User: What am I starting with, and how does it sit?
Target, a BACK domain-containing protein from Protopolystoma xenopodis: MEQDEDFLTLSADQLQQLVSSDKLCVSEEQVLDAVLRWLRHDPVGRQAEAPRLCSRVRFALLPRDCLLHLSRSEEFLTEQPWCKDFLIEALTYHLLPWEERRRIGSDRVKPRAPVGRPKLKK
Starting 85-residue minibinder: DLEKILKALKKAVKALKKVVKEEDGGGGDDSDEVEDIIELGELLASIAKKMIKSGDDDDSEKLKKMLKKVAKSIAKEAKKAKKKR

Backbone model:
Amino acid sequence: MEQDEDFLTLSADQLQQLVSSDKLCVSEEQVLDAVLRWLRHDPVGRQAEAPRLCSRVRFALLPRDCLLHLSRSEEFLTEQPWCKDFLIEALTYHLLPWEERRRIGSDRVKPRAPVGRPKLKK
Amino acid sequence: DLEKILKALKKAVKALKKVVKEEDGGGGDDSDEVEDIIELGELLASIAKKMIKSGDDDDSEKLKKMLKKVAKSIAKEAKKAKKKR
Repeated sequence: MEQDEDFLTLSADQLQQLVSSDKLCVSEEQVLDAVLRWLRHDPVGRQAEAPRLCSRVRFALLPRDCLLHLSRSEEFLTEQPWCKDFLIEALTYHLLPWEERRRIGSDRVKPRAPVGRPKLKK
Repeated sequence: DLEKILKALKKAVKALKKVVKEEDGGGGDDSDEVEDIIELGELLASIAKKMIKSGDDDDSEKLKKMLKKVAKSIAKEAKKAKKKR
């Protein structure tokens, strides 16, 4: 609980640096949740930051259920043109066959830390 | 042109949806993945339709290529599911 309030006080630049890291040992769904919670904490003052922060979320890595839920529960956000671009990218990635997905050379589809074991910080 | 590709996507999703409904009574493990494909395809079609209506044409060539590939992939899945019956 207290840790979530400290997180919500970050500047947009600090949050962007955090969620851009390949070293995060969390699911992409958790990255999206963090960005959305940060935006909702001060929606009037933070809405302009939404495009650049959400651009660091790798929507193609979100589970199918997450993508469906996002489109239904965050209508205000998903109606934005920039969000539609991210959703289309993610949906086409999920719907393309394996051979086509392998040809996507974007960091936006690159997995973060391996799921099985988080890397130890040294 | 974009509207034509969107109609092809919707047709492919509808064809896959129809094949799922016409299963011969045996539930397979693959049916959950096919239903996910149907749901995602319908969502993609809905979003693309909204972008066309809003008149955001600057990225239209990229969108056309992606939608065409997806429509082809879904049509392939419909044919594959039909062969399994």

Model: The binder lays its second and third helices against a largely helical surface. Its L40, L43, L44 and I47 cover a hydrophobic strip including target L68, L87, I88, L91 and L95, while its L63, M66 and V70 meet target I88, T92, L95 and L96. Charged residues line the edges. Nothing here is measured: all structures and effects on binding are model predictions.

User: Is the E33D+L40F+I74M variant predicted to be the better binder?

Model: No, predicted worse, so the start remains the working design. D33 pairs with target R64, M74 reaches target L95, and F40 adds target L67 and H94. But binder L44 loses target T92 and L95, suggesting the larger ring disturbs neighbouring packing.

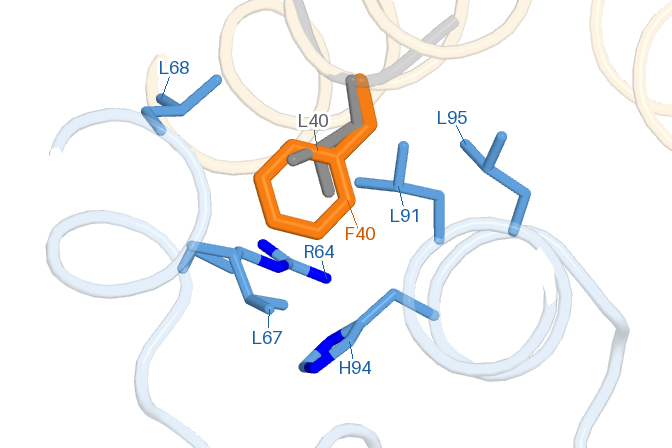
L40F beside target R64, L68, L91 and L95, with the old side chain gray, the new orange and target residues blue. Here and below, any dashes link polar atoms that lie close in one sampled model; the discussion ignores those that don't recur across predictions.

User: Assume E23L+M51R+D58R were introduced. Is binding predicted to drop?

Model: No, it's predicted to rise, and this becomes the working design. M51 lay against target K84 and I88; R51 and the loop's R58 now both form salt bridges with target D85. Complementing that acid plausibly helps, though the arginines' shares can't be separated. L23 makes no lasting contact.

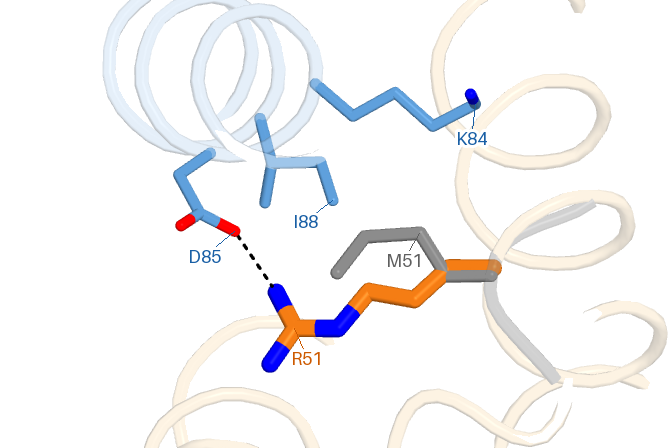
M51R near target K84, D85 and I88.

User: Would ordering K50D+S73I give me a better binder?

Model: No, a worse one by prediction. D50 only grazes target K84, where lysine rested. I73 trades a hydrogen bond to target L95's backbone for contact with target L96 and P97, while binder V70 loses L96. Isoleucine may be too bulky here.

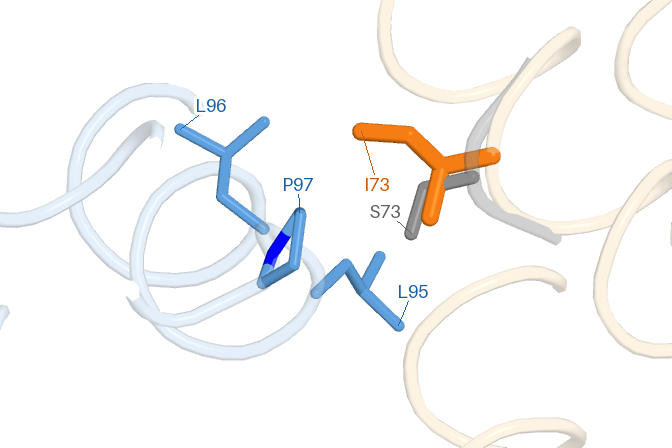
S73I near target L95, L96 and P97.

User: Tell me whether L40A+L44A leaves binding better or worse.

Model: Far worse, as predicted, and the binder can no longer be placed reliably. Both leucines covered target L91 and L95, with L40 also reaching target L68 and L44 target I88. Alanines are probably too short to fill this hydrophobic centre.

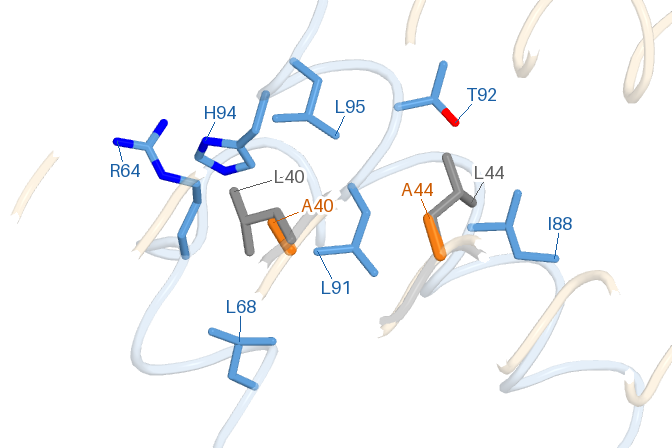
L40A+L44A with target L68, I88, L91 and L95.

User: Is D24S+I37K+D56E predicted to bind better?

Model: No, predicted comparable, so the working design stays. K37 touches target L95 as isoleucine did, presumably through its hydrocarbon stem. S24 stays off the target, and E56 keeps a negative charge near target D85.

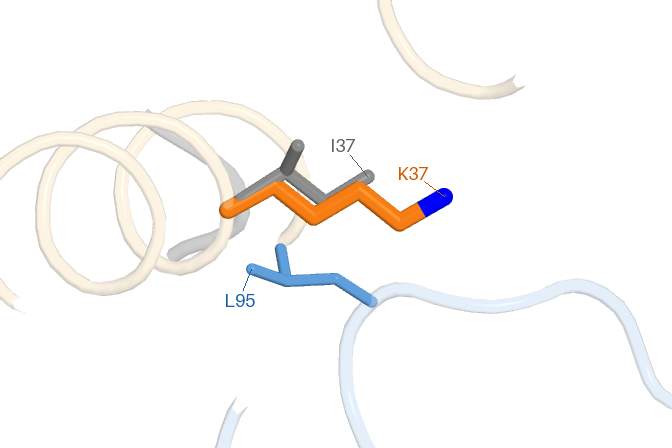
I37K beside target L95.

User: With I47S+D56E, is binding predicted to drop?

Model: Yes, predicted to drop. I47 on helix 2 spanned target K84, L87 and I88; small, polar serine reaches only I88. E56 has no stable contact and was just tolerated, so lost packing at 47 is the likelier cause.

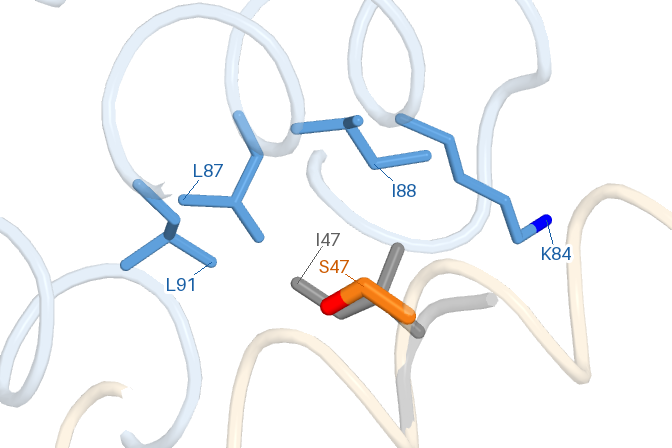
I47S with target K84, L87, I88 and L91.

User: Would ordering G41A+M66Q+K69L get me a better binder?

Model: Yes, a better binder is predicted, and all three carry forward. A41 settles against target L95, which glycine only brushed, and alanine generally favors helices. Q66 keeps methionine's contact with target T92. L69 exchanges a salt bridge to target E100 for packing against target L96 and R103. Added nonpolar contact may explain the gain, even as binder R58 loses its bridge to target D85.

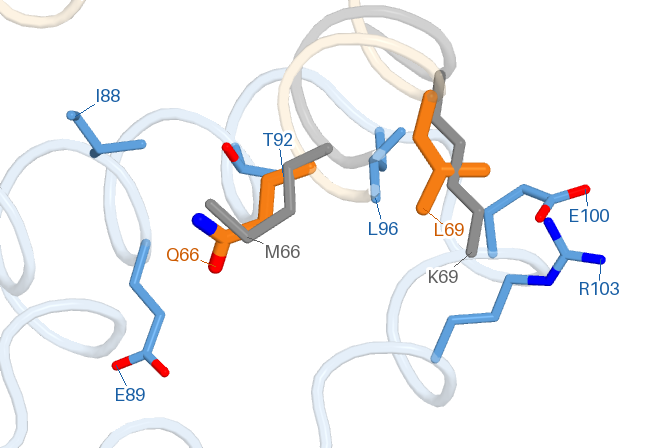
K69L and M66Q near target T92, L96, E100 and R103.

User: Does R51H+L69Y leave binding better or worse than the working design?

Model: Much worse, by prediction. R51 lay along target K84 and I88 and paired with target D85; shorter, mostly neutral histidine holds none of them. Y69 keeps target L96 but loses R103, and binder K62 loses its salt bridge to target E89. Several losses probably add up.

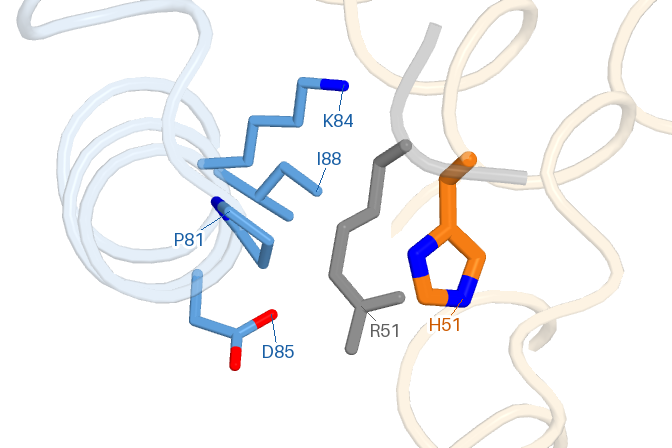
R51H near target P81, K84, D85 and I88.

User: Is the E39Y+K50D variant predicted to be better?

Model: No, predicted comparable, and it isn't kept. Y39 still lies against target L68, with a hydrogen bond replacing the salt bridge to target R72. D50 retains contact with target K84. These edge positions seem accommodating, which casts more suspicion on S73I in the earlier pairing.

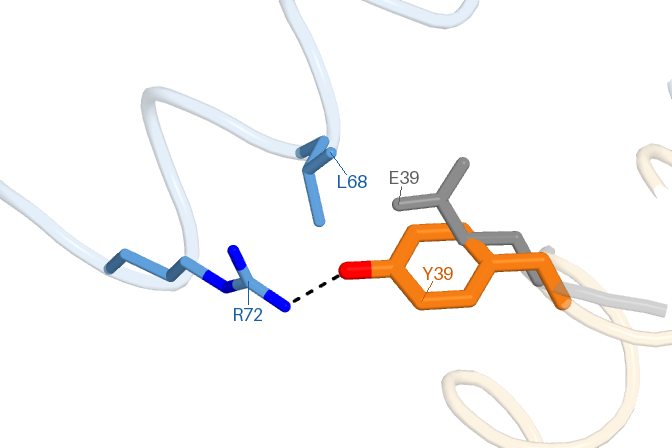
E39Y beside target L68 and R72.

User: Assume L44S+Q66R+S73L. Is binding predicted to fall?

Model: Yes, predicted to fall sharply. R66 gains a salt bridge to target E89 as binder K62 loses its own, and L73 swaps a backbone hydrogen bond for contact with target L95, L96 and P97. S44, however, hardly reaches target I88, L91 and L95. Losing that central leucine probably outweighs the additions.

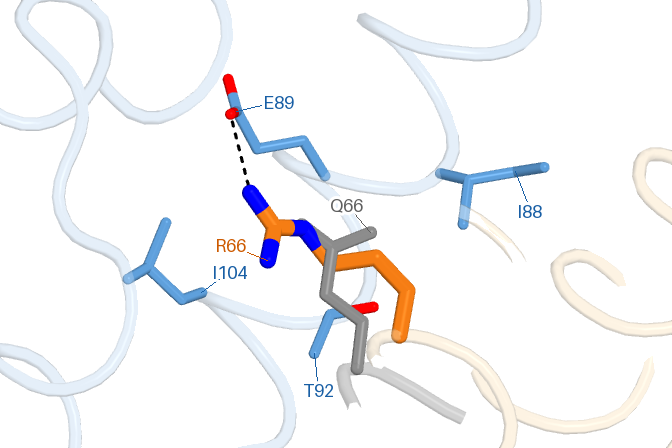
Q66R near target I88, E89, T92 and I104.

User: Would ordering I47A+L63I+L69Y give me a better binder?

Model: No, a worse one is predicted. Y69 adds hydrogen bonds to target E100 and R103, and I63 keeps target I88. But A47 gives up target K84 and L87, as serine did, again suggesting this position needs more bulk. Binder K62's bridge to target E89 also goes.

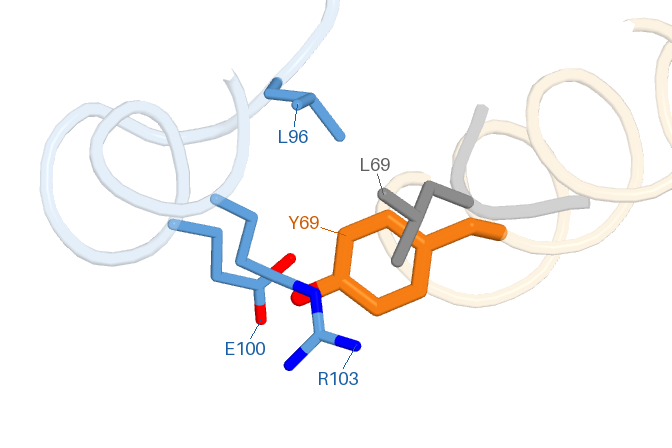
L69Y with target L96, E100 and R103.

User: Tell me whether S54H+K62Y+V70Q makes binding better or worse.

Model: Predicted far worse. H54 only skims target E79 and K84, and Y62 forfeits the salt bridge to target E89. Q70 keeps valine's contacts with target T92 and L95 and hydrogen-bonds to T92's backbone, but burying a polar amide may be costly.

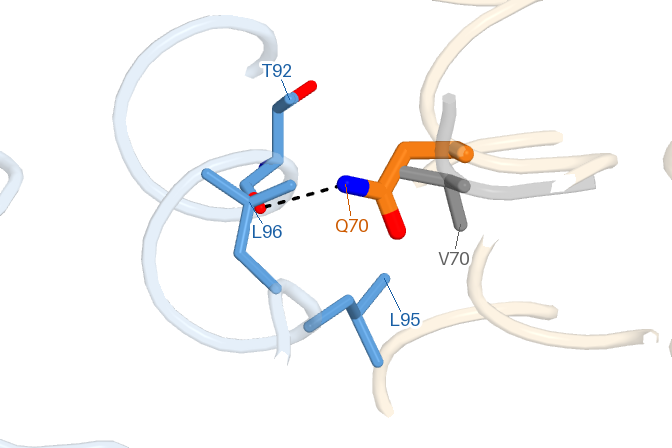
V70Q near target T92, L95 and L96.

User: Is A41E+L44T+V70Y predicted to be the better binder?

Model: No, predicted much worse. All three positions packed against target L95. Now E41 puts a charge against it, short T44 scarcely reaches it or target L91, and Y70 leaves it for target L96. Together they likely spoil its hydrophobic surroundings.

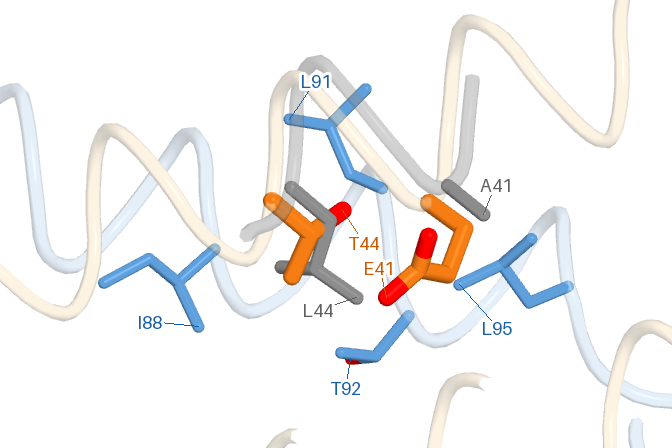
L44T and A41E with target I88, L91, T92 and L95.

User: Suppose A41H+I47Y were introduced. Is binding predicted to drop?

Model: Yes, predicted to drop steeply. H41 still meets target L95, and Y47 adds target T78 and L91 to isoleucine's contacts. Yet binder L43 loses target L68, and binder R51 stops packing against target K84 and D85. The rings may be displacing their neighbours.

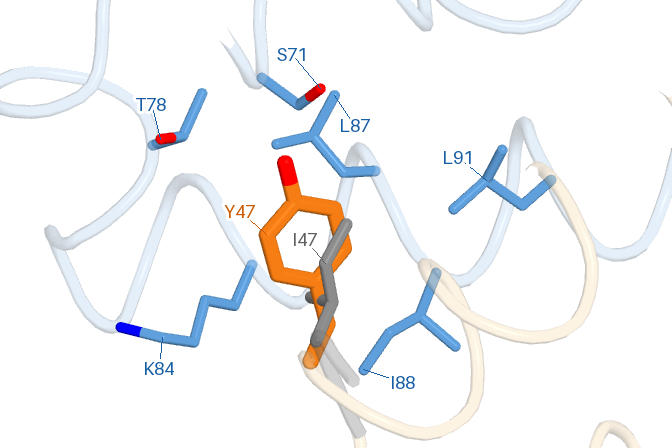
I47Y among target T78, K84, L87, I88 and L91.

User: Would ordering D36E+D56E+K62F get me a better binder?

Model: No, the prediction is a worse binder. E36 keeps the salt bridge to target R64 but approaches the like-charged target D65. F62 abandons target E89 and finds no replacement, while E56 makes no lasting contact. Either of the first two changes could be responsible.

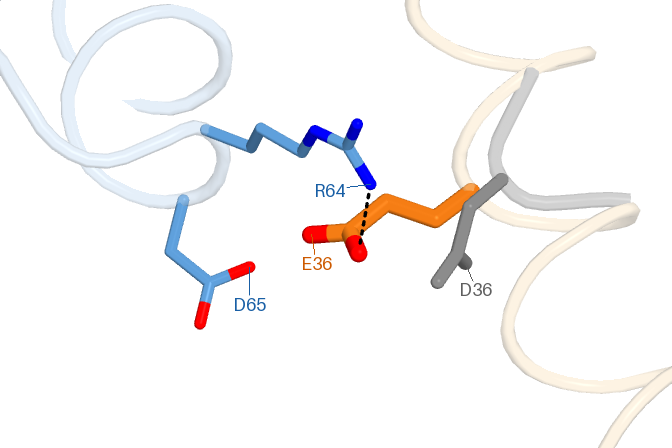
D36E beside target R64 and D65.

User: Does D1S+D59N leave binding better or worse?

Model: Better, by prediction, making this the working design. In the binder's loop, D59 sat close to target D85, acid against acid. Neutral N59 hydrogen-bonds to it instead, plausibly turning repulsion into attraction. S1 has no stable target contact, so N59 is the likelier contributor, though it isn't tested alone.

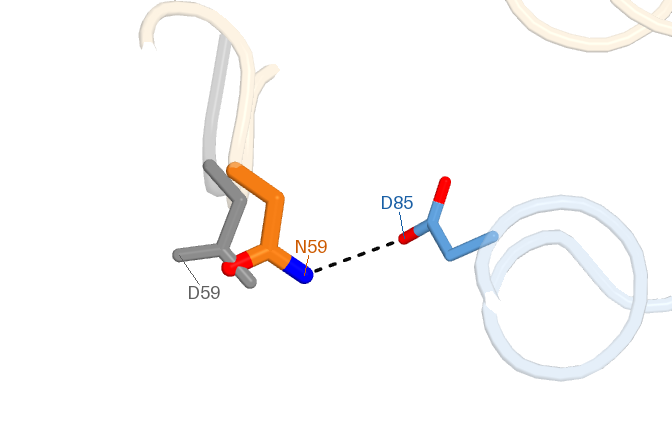
D59N beside target D85.

User: Is the K50S+S73A+K76R variant predicted to bind better?

Model: No, predicted comparable, so nothing carries forward. S50 adds a hydrogen bond to target K84, and R76 gains a salt bridge to target E100. A73, like the serine in this design, only brushes target L95, L96 and P97. Exposed polar pairs may add little because water competes for them.

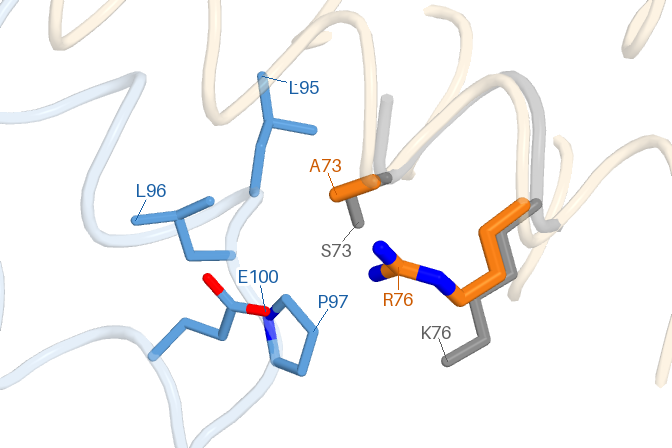
S73A and K76R near target L95, L96, P97 and E100.

User: Assume E39Q+D56F+Q66Y. Is binding predicted to drop?

Model: No, predicted to stay level, and the working design is unchanged. Q39 keeps target L68 but loses the bridge to target R72, and F56 leaves target P81. Y66 reaches target I104 and hydrogen-bonds to target E89, perhaps offsetting binder K62's lost bridge to that acid.

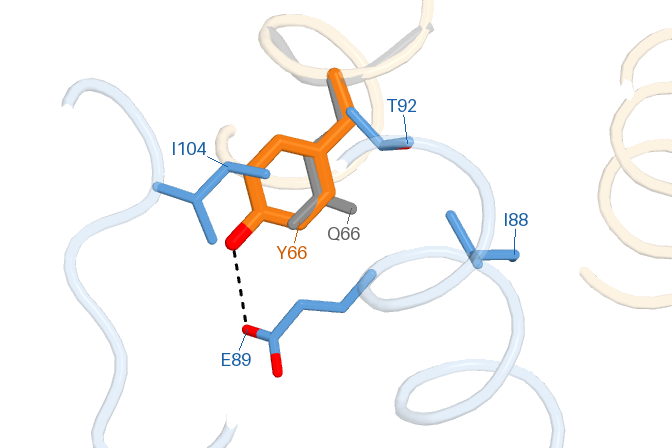
Q66Y near target I88, E89, T92 and I104.

User: Would ordering A41V+R58T+L69V give me a better binder?

Model: No, a worse one is predicted. V41 touches target L95, but binder L44 loses it, suggesting crowding. V69 keeps target L96 while trading R103 for E100. T58 gives up only a faint contact with target D85, and binder K62 parts from target E89.

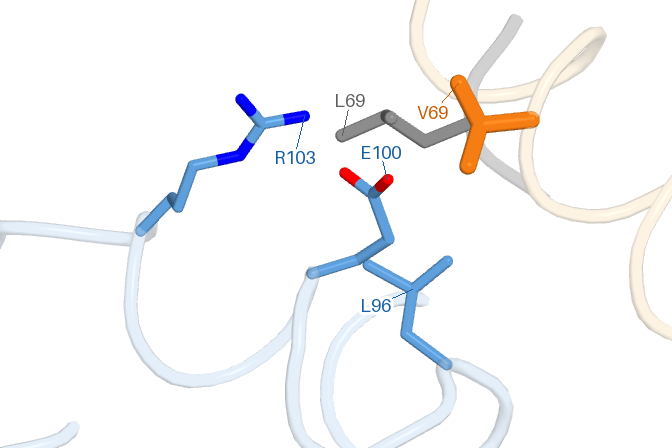
L69V with target L96, E100 and R103.

User: Which design comes out best overall?

Model: The one carrying D1S+E23L+G41A+M51R+D58R+D59N+M66Q+K69L. It is predicted to bind far better than the start, with a confidently modelled interface.
Final sequence: SLEKILKALKKAVKALKKVVKELDGGGGDDSDEVEDIIELAELLASIAKKRIKSGDDRNSEKLKKQLKLVAKSIAKEAKKAKKKR

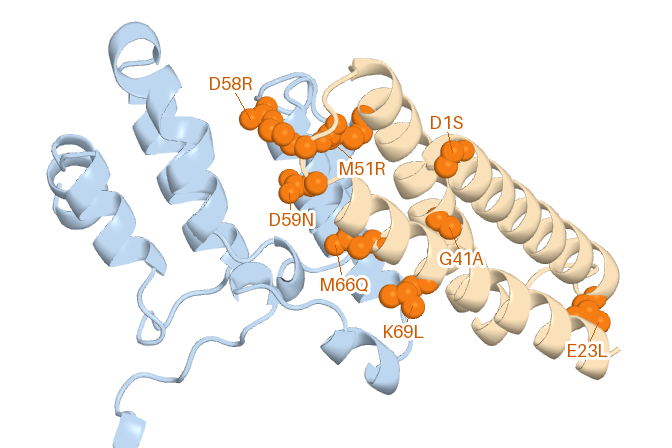
The final complex, with the target pale blue, the binder pale orange and side chains differing from the start as orange spheres.

User: So what does this target want from a binder?

Model: The predictions favor a snug aliphatic centre: binder L40, L43, L44 and I47 over target L68, L87, I88, L91 and L95, supported by L63 and V70. A small alanine suits 41 beside target L95, and leucine suits 69 against target L96 and R103. Around target D85 they favor arginine at 51 and neutral asparagine at 59, with lysine at 62 facing target E89. Binder positions 37, 39, 50 and 66 look more forgiving.

They disfavor shrinking 40, 44 or 47, aromatic rings at 40, 47 or 69, polar replacements at 44 or 70, and bulk at 41 or 73. Extra contacts seem of little use when central packing suffers. Since substitutions always come in groups here, each single-position preference remains an inference.